Side-chain swaps in a minibinder against toxin Y4kP

The target was the bacterial toxin Y4kP, with the sequence: MRLIWTRRYLRELDAIGVYIAERNPRAAAKVVRAIHQTTARLLSDNPHLGRSGEIEGTRELVVPGLPYIVAYRVTEEQVDIVFVQHAAREWPDDA

The starting design was an 86-residue minibinder: MSEEVLRRVEELAEEFEKKIKELVEKGEKKEVRVALYRFGRALLSLIAGSILIIEEEEGPDAYRFRLLDEEGNEVFSVTFPLKPSQ

The two are predicted to dock like this:
């Protein structure tokens, strides 16, 4: 199943990377890569792996080993990766 | 590594050398670290699909990126200063 990486997800992933990079650029690169690659692998294999999301129509993938949650939607043709944030942050505006 | 990819890597490194030097001279330490991160991401994008490995090393006064082939030979290197020049 095809994955669509939304502009919002990419912007938020970059913001996570920048936040970490202020202290440790190498760690930032590792975390960003882990979030992106793990999300791609797990949701390509099984788009229903995540739990039902707090926002209607979404599912949530907890990134294994990291305190990050990826919200996504499954349609008939594709999986839309909507956003990513730290597990302790408030959910986006439409929550 | 193709001649074209190497040329693009060298151009990227030159661009970031100028940017990082300016930030270091201004004492913009957080922005230096963010620039290092962005360089690493751009470098990874340029070599995507190749067998090259990126190696990063942070020292007390400099930060180094190396591109290694599958045998561990260095095919490119750039070092960014982390301290202002005298």
């Amino acid at each position: 199943m095809r994955l669509i990486w939304t502009r919002r997800y990419l912007r938020e992933l970059d913001a996570i990377g920048v936040y970490i990079a202020e202290r440790n650029p190498r760690a930032a690169a590792k975390v960003v890569r882990a979030i992106h690659q793990t999300t791609a692998r797990l949701l390509s294999d099984n788009p229903h792996l995540g739990r039902s999301g707090e926002i209607e129509g979404t599912r949530e993938l907890v990134v294994p080993g990291l305190p990050y949650i990826v919200a996504y939607r499954v349609t008939e043709e594709q999986v839309d990766i909507v956003f990513v944030q730290h597990a302790a942050r408030e959910w986006p505006d439409d929550a | 590594m193709s001649e074209e990819v190497l040329r693009r890597v060298e151009e990227l490194a030159e661009e970031f050398e100028k940017k990082i030097k300016e930030l270091v001279e201004k004492g913009e330490k957080k922005e230096v670290r963010v620039a290092l991160y962005r360089f690493g991401r751009a470098l990874l994008s340029l070599i995507a699909g190749s067998i090259l490995i990126i190696e990063e090393e942070e020292g007390p006064d400099a930060y180094r990126f190396r591109l290694l082939d599958e045998e561990g030979n260095e095919v490119f290197s750039v070092t960014f200063p982390l301290k202002p020049s005298q």

All structures and binding outcomes described here came from computation, not from experiment.

The first step made the swap Glu56→Trp in strand 1 of the binder, where the glutamate had formed a backbone hydrogen bond with target Arg26. The variant ranked far higher and became the parent sequence, the design on which further swaps were made. Trp56 lay against target Pro25, Arg26 and Ala29, and binder Arg33 traded its packing against target Arg23 for a hydrogen bond to that residue's backbone. The broad indole ring probably helped by covering nonpolar surface on the target helix.

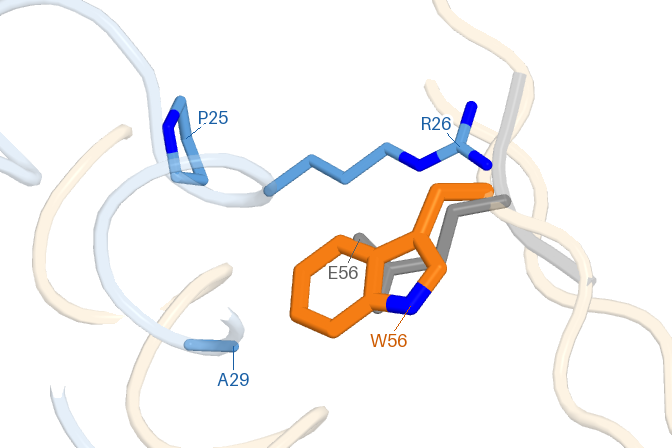
Binder Glu56→Trp beside target Pro25, Arg26 and Ala29, with the old side chain in gray, the new one in orange and target residues in blue. Here and below, any dashes link polar atoms that lie close in one sampled model; only those that persist from model to model count as bonds in the text.

Tyr37→His altered a residue in binder helix 2 that had rested on target Gly17, Ala21, Pro25, Ala28, Ala29 and Val32. Predicted affinity fell sharply, and tyrosine was kept. No reliable bound structure emerged for the variant. These small target residues offered a largely nonpolar patch, which the smaller, more polar histidine ring presumably covered poorly.

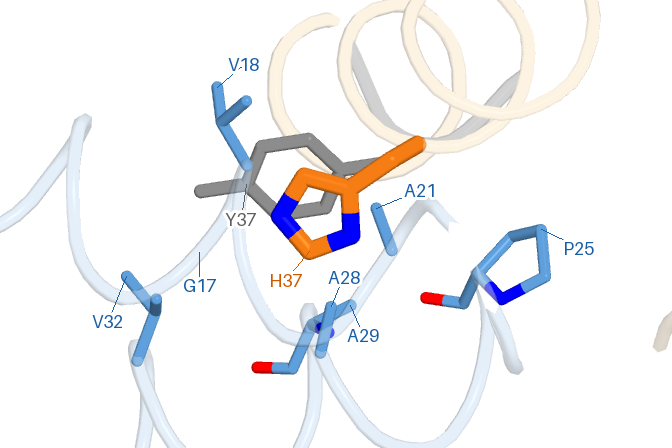
Binder Tyr37→His, overlaid on the parent pose, near target Gly17, Ala21, Ala28 and Val32.

The next swap was Arg33→Ala, also in binder helix 2. The arginine had hydrogen-bonded to the backbone of target Glu22 and Arg23 and leaned against Glu22 and Pro25. This variant ranked far lower and was dropped. Its placement on the target was uncertain, but a methyl group can donate no hydrogen bonds, so losing the grip on the end of that target helix was a likely cause.

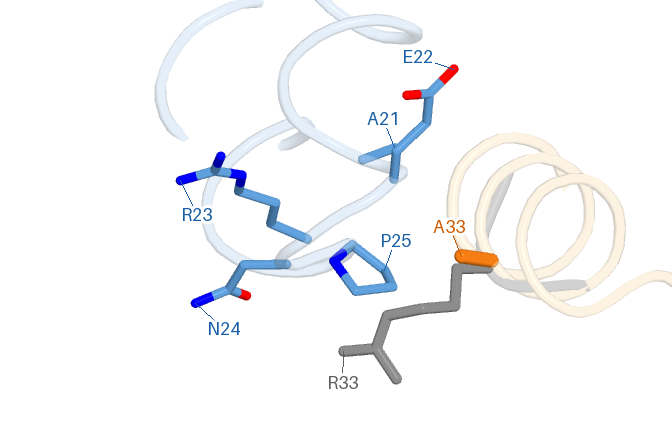
Binder Arg33→Ala, overlaid on the parent pose, near target Glu22, Arg23 and Pro25.

Binder Arg38, a helix 2 residue that formed a salt bridge with target Asp14, was then changed by the swap Arg38→Leu. A large fall in predicted affinity followed, leaving the parent sequence as it was. The complex could not be modelled with confidence. Leucine carries no charge, and the result suggested that pairing with the aspartate mattered.

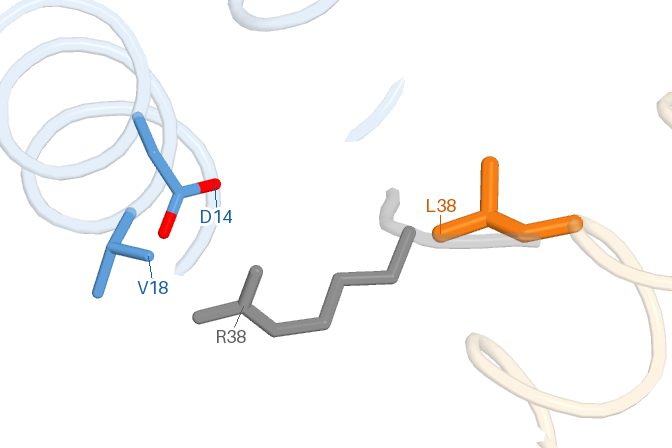
Binder Arg38→Leu, overlaid on the parent pose, near target Asp14 and Val18.

One turn along the binder helix, Arg41→Ile replaced another salt-bridge partner of target Asp14, one that also touched target Val32. The design ranked far below the parent sequence and was set aside. It had no dependable binding geometry, perhaps because a short, branched hydrocarbon supplied neither the reach nor the charge of arginine.

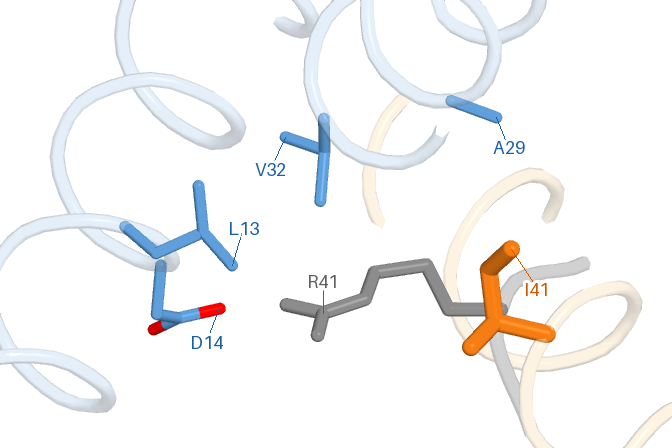
Binder Arg41→Ile, overlaid on the parent pose, near target Leu13, Asp14 and Val32.

The swap Leu36→Lys came next, at a helix 2 position where the binder's leucine had sat against target Pro25. Predicted affinity fell steeply, so leucine stayed. The variant's contacts could not be established. A proline ring offers nothing to offset a charge, which may have made lysine costly to bury there.

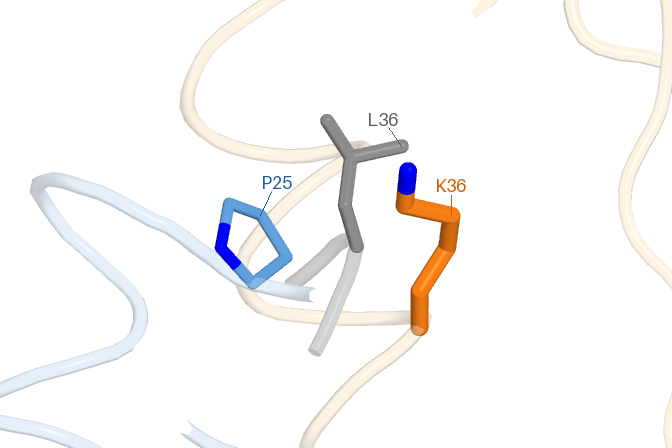
Binder Leu36→Lys beside target Pro25.

The seventh step combined Tyr37→Phe and Leu44→Trp in binder helix 2. Tyr37 had covered the patch around target Ala21 and Ala28, whereas Leu44 had only grazed target Arg33. The pair ranked higher, and both swaps entered the parent sequence. Phe37 kept the tyrosine's contacts, and Trp44 lay against target Arg33 and Gln37. Binder Arg33 went back to packing against target Arg23 in place of hydrogen-bonding to it. The indole's added reach was a plausible source of the gain, although neither swap was tested alone and the credit could not be divided.

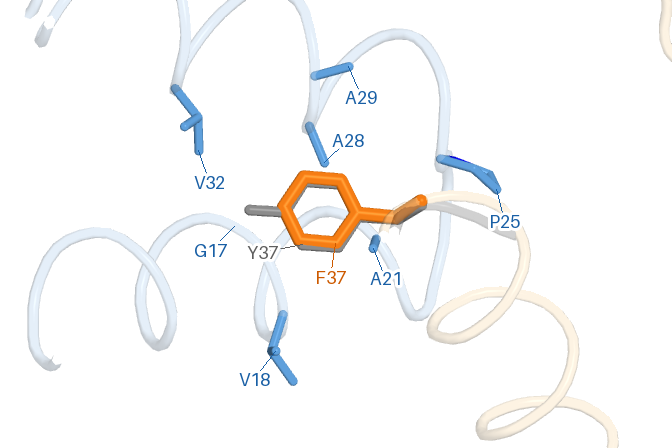
Binder Tyr37→Phe among target Gly17, Ala21, Pro25, Ala28, Ala29 and Val32.

Lys30→Gln and Arg41→Gln were then made together in binder helix 2. Lys30 had touched target Glu22, while Arg41 had paired with target Asp14 and contacted Val32. The variant ranked much lower, and neither swap was retained. No trustworthy complex was obtained. Each swap removed a positive charge near an acidic target residue, so either or both could have been responsible.

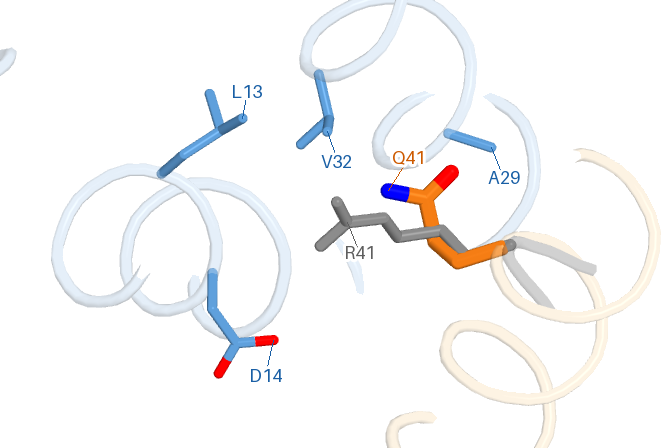
Binder Arg41→Gln, overlaid on the parent pose, near target Leu13, Asp14 and Val32.

With Phe37→Met, a flexible chain replaced the binder ring that lay over target Gly17, Ala21, Pro25, Ala28, Ala29 and Val32. Predicted affinity fell by a wide margin, and the swap was discarded. The binding mode was left unresolved. Since methionine is also nonpolar, the patch appeared to need the breadth and rigidity of a ring as well as hydrophobicity.

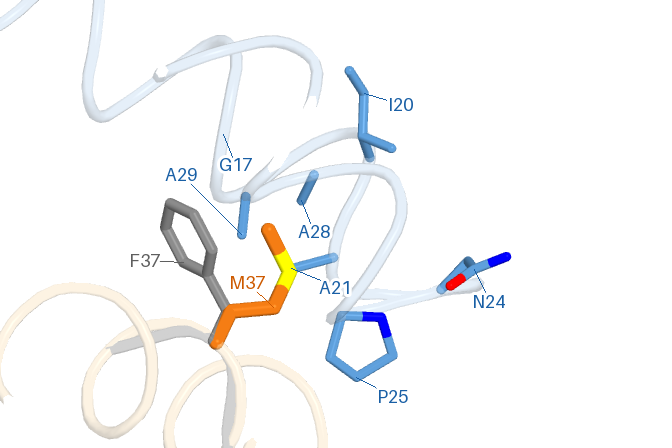
Binder Phe37→Met, overlaid on the parent pose, near target Gly17, Ala21, Pro25 and Ala28.

Phe37→Trp changed the same binder residue, seated on the same patch of small target side chains. The ranking was essentially unchanged, and the parent sequence kept phenylalanine. Trp37 preserved the earlier contacts and extended to target Asp14 and Val18. Binder Val34 gained contact with target Ala21, while binder Arg41 lost target Val32. The site thus seemed to accept any large aromatic side chain, although wider contact brought no clear benefit.

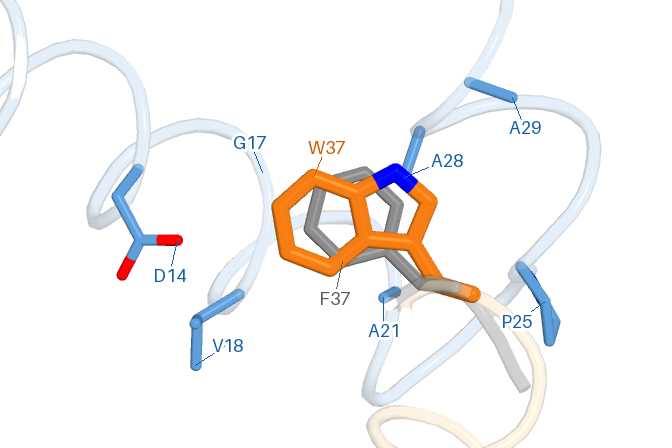
Binder Phe37→Trp among target Asp14, Gly17, Val18, Ala21 and Ala28.

The following step, Arg38→Tyr, returned to the salt bridge between binder Arg38 and target Asp14. It ranked far lower and was not carried forward. The variant could not be placed reliably on the target. With both an aliphatic residue and a hydrogen-bonding aromatic one failing here, positive charge looked like the important property.

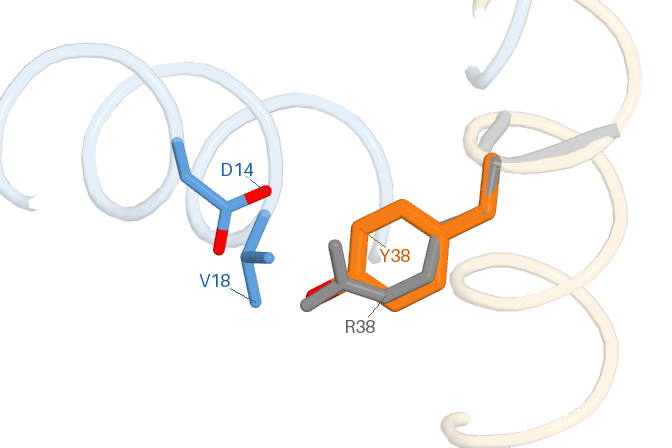
Binder Arg38→Tyr, overlaid on the parent pose, near target Asp14 and Val18.

Leu36→Val shortened the binder side chain that rested on target Pro25. Predicted affinity fell, and the parent sequence stood. Val36 still touched the proline. Binder Glu58 and Tyr63 picked up contacts with target Arg26 and Pro25, respectively, and binder Lys30 lost target Glu22. These shifts did not clearly explain the fall; valine may have fitted less snugly, or suited the helix less well than leucine.

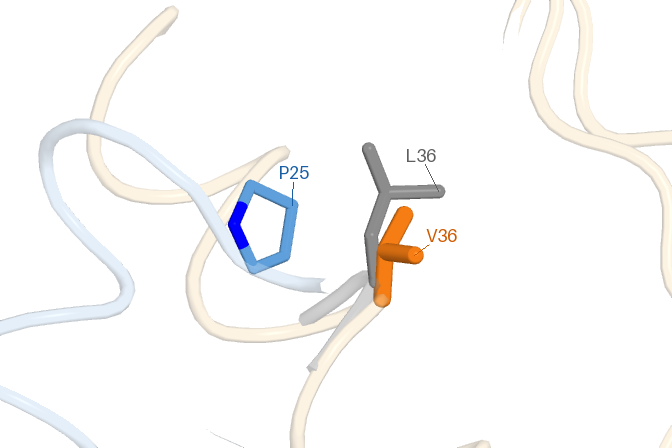
Binder Leu36→Val beside target Pro25.

The swap Leu36→Lys was then repeated in a binder that now carried Phe37 and Trp44, with the leucine still against target Pro25. The variant ranked far lower and was rejected. Once more there was no credible bound arrangement, consistent with a charge being unwelcome beside the proline in either background.

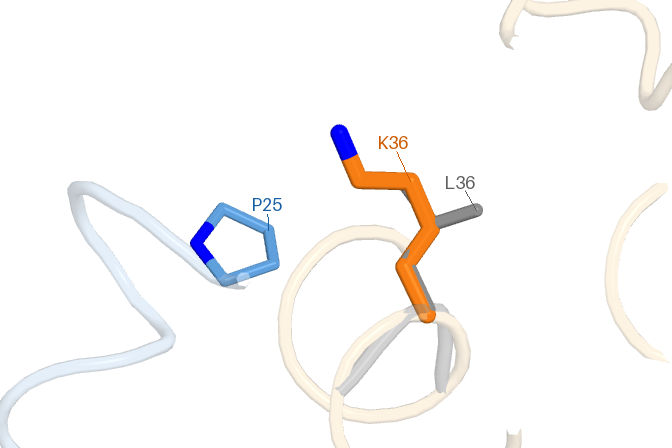
Binder Leu36→Lys, overlaid on the parent pose, near target Pro25.

Leu36→Phe and Phe37→Met changed adjacent binder residues, the first in contact with target Pro25 and the second with the patch around target Ala21 and Ala28. There was a steep fall in predicted affinity, and both swaps were dropped. The modelled complex was too uncertain to interpret. Met37 had already caused a large fall by itself, so this step said little about phenylalanine at position 36.

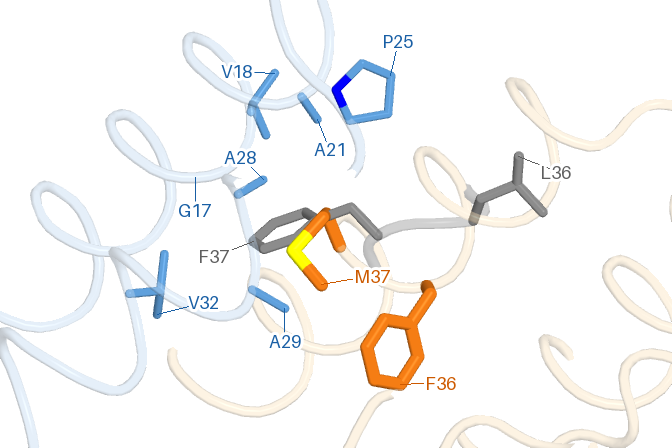
Binder Leu36→Phe and Phe37→Met near target Gly17, Ala21, Pro25, Ala28 and Val32.

Another paired step made Lys30→Ile and Arg41→Phe. The binder's lysine had lain against target Glu22, and its arginine had bridged to target Asp14 while touching Val32. The result ranked far below the parent sequence, which was retained. Ile30 still met Glu22, and Phe41 contacted target Leu13, Asp14 and Val32 without a salt bridge. Binder Phe37, Trp44 and Tyr63 gained target Val18, His36 and Pro25, respectively, while binder Arg33 lost target Arg23. The extra packing apparently could not make up for placing nonpolar groups beside acidic ones, though the share of each swap was unknown.

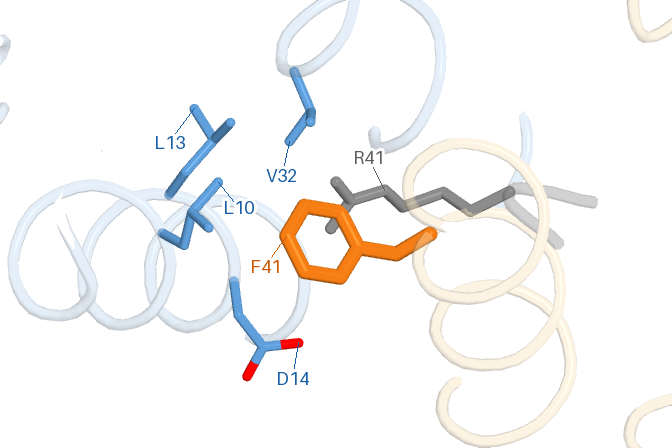
Binder Arg41→Phe beside target Leu10, Leu13, Asp14 and Val32.

Lys30→Tyr was made alone, replacing the binder lysine next to target Glu22. Predicted affinity fell greatly, and lysine was kept. No well-defined complex was found. Position 30 therefore mattered in its own right, possibly because the lysine attracted the glutamate, although a poor fit of the bulky ring could not be excluded.

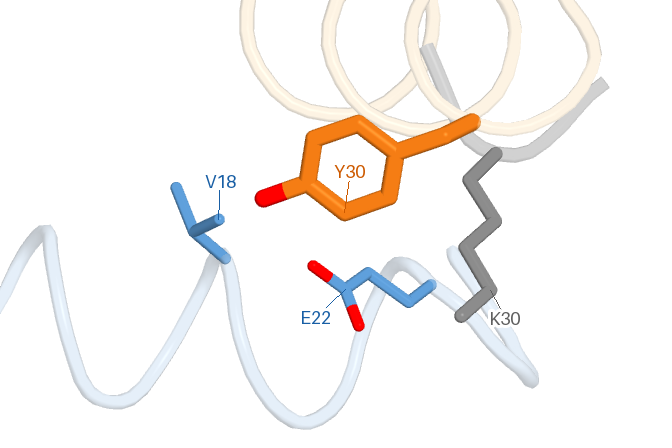
Binder Lys30→Tyr, overlaid on the parent pose, near target Val18 and Glu22.

Trp56→Glu restored the starting residue in binder strand 1, removing the indole that had covered target Pro25, Arg26 and Ala29. Predicted affinity rose, and the variant became the parent sequence. Glu56 regained its backbone hydrogen bond with target Arg26 and formed a salt bridge with target Arg33 that the starting design had lacked. Binder Trp44 reached target His36, binder Tyr63 met target Pro25, binder Phe37 exchanged target Pro25 for Val18, and binder Arg41 lost target Val32. The preference at position 56 had thus reversed once Phe37 and Trp44 were present. One possible reason was that Trp44, lying against target Arg33, held that side chain where the glutamate could pair with it.

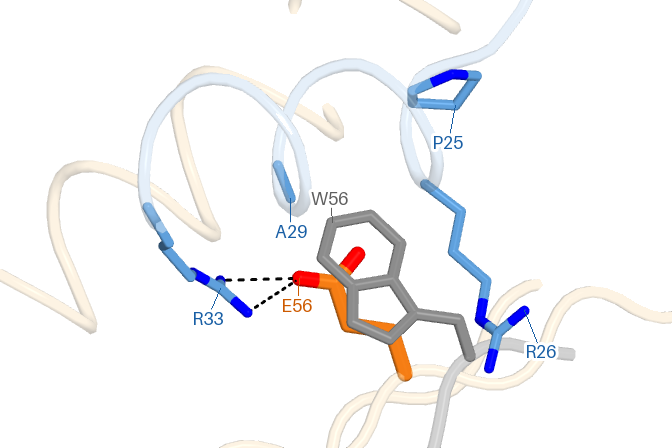
Binder Trp56→Glu beside target Pro25, Arg26, Ala29 and Arg33.

Arg41→Met was made in this parent sequence, where the binder's arginine only brushed target Leu10, Asp14 and Val32. The variant ranked lower and was not adopted. Met41 settled against target Val32, so direct contacts did not account for the loss. A longer-range attraction between arginine and target Asp14 may have persisted, which would fit the lower rank of every variant with a neutral residue at this position.

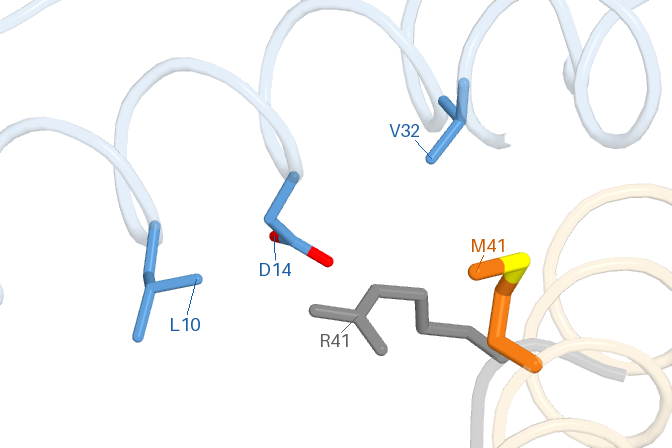
Binder Arg41→Met beside target Leu10, Asp14 and Val32.

The best design overall was the one produced by Trp56→Glu: MSEEVLRRVEELAEEFEKKIKELVEKGEKKEVRVALFRFGRALWSLIAGSILIIEEEEGPDAYRFRLLDEEGNEVFSVTFPLKPSQ

It differed from the starting design only by Tyr37→Phe and Leu44→Trp, yet it ranked far higher, and its interface was predicted with confidence. Helix 2 supplied most of the contact. From the binder's strands, Ile54 and Glu56 engaged target Arg33, while Tyr63 rested on target Pro25 and hydrogen-bonded to the backbone of target Arg26.

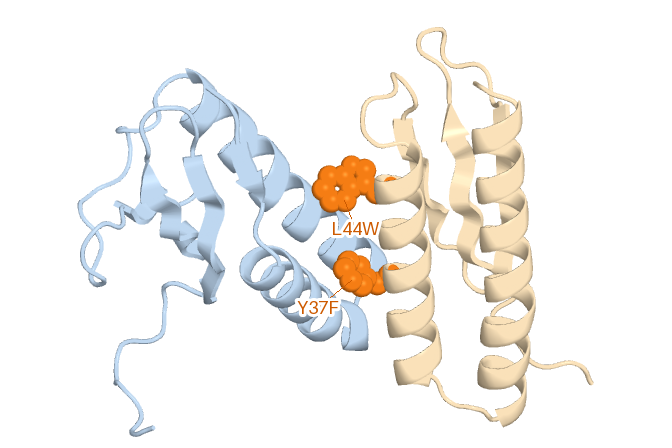
The whole final complex, with the target in pale blue, the binder in pale orange and the side chains that differ from the start as orange spheres.

Taken together, the predictions favored a large aromatic side chain at binder position 37, over the target's glycine- and alanine-rich patch, with phenylalanine and tryptophan about equal. Around it, they favored leucine at 36 against target Pro25 and arginine at 33 for hydrogen bonding to the backbone of target Glu22. Binder Val34 also lay in the interface but was never varied. Tryptophan at 44, introduced together with Phe37, covered target Arg33, His36 and Gln37, and in that setting glutamate was preferred to tryptophan at 56.

The predictions also favored keeping binder Lys30, Arg38 and Arg41 as positive charges near target Glu22 and Asp14, even though they were not among the main contacts of the best design. The changes they disfavored were neutral replacements at those positions or at binder Arg33, histidine or methionine at 37, and a charged or shorter side chain at 36.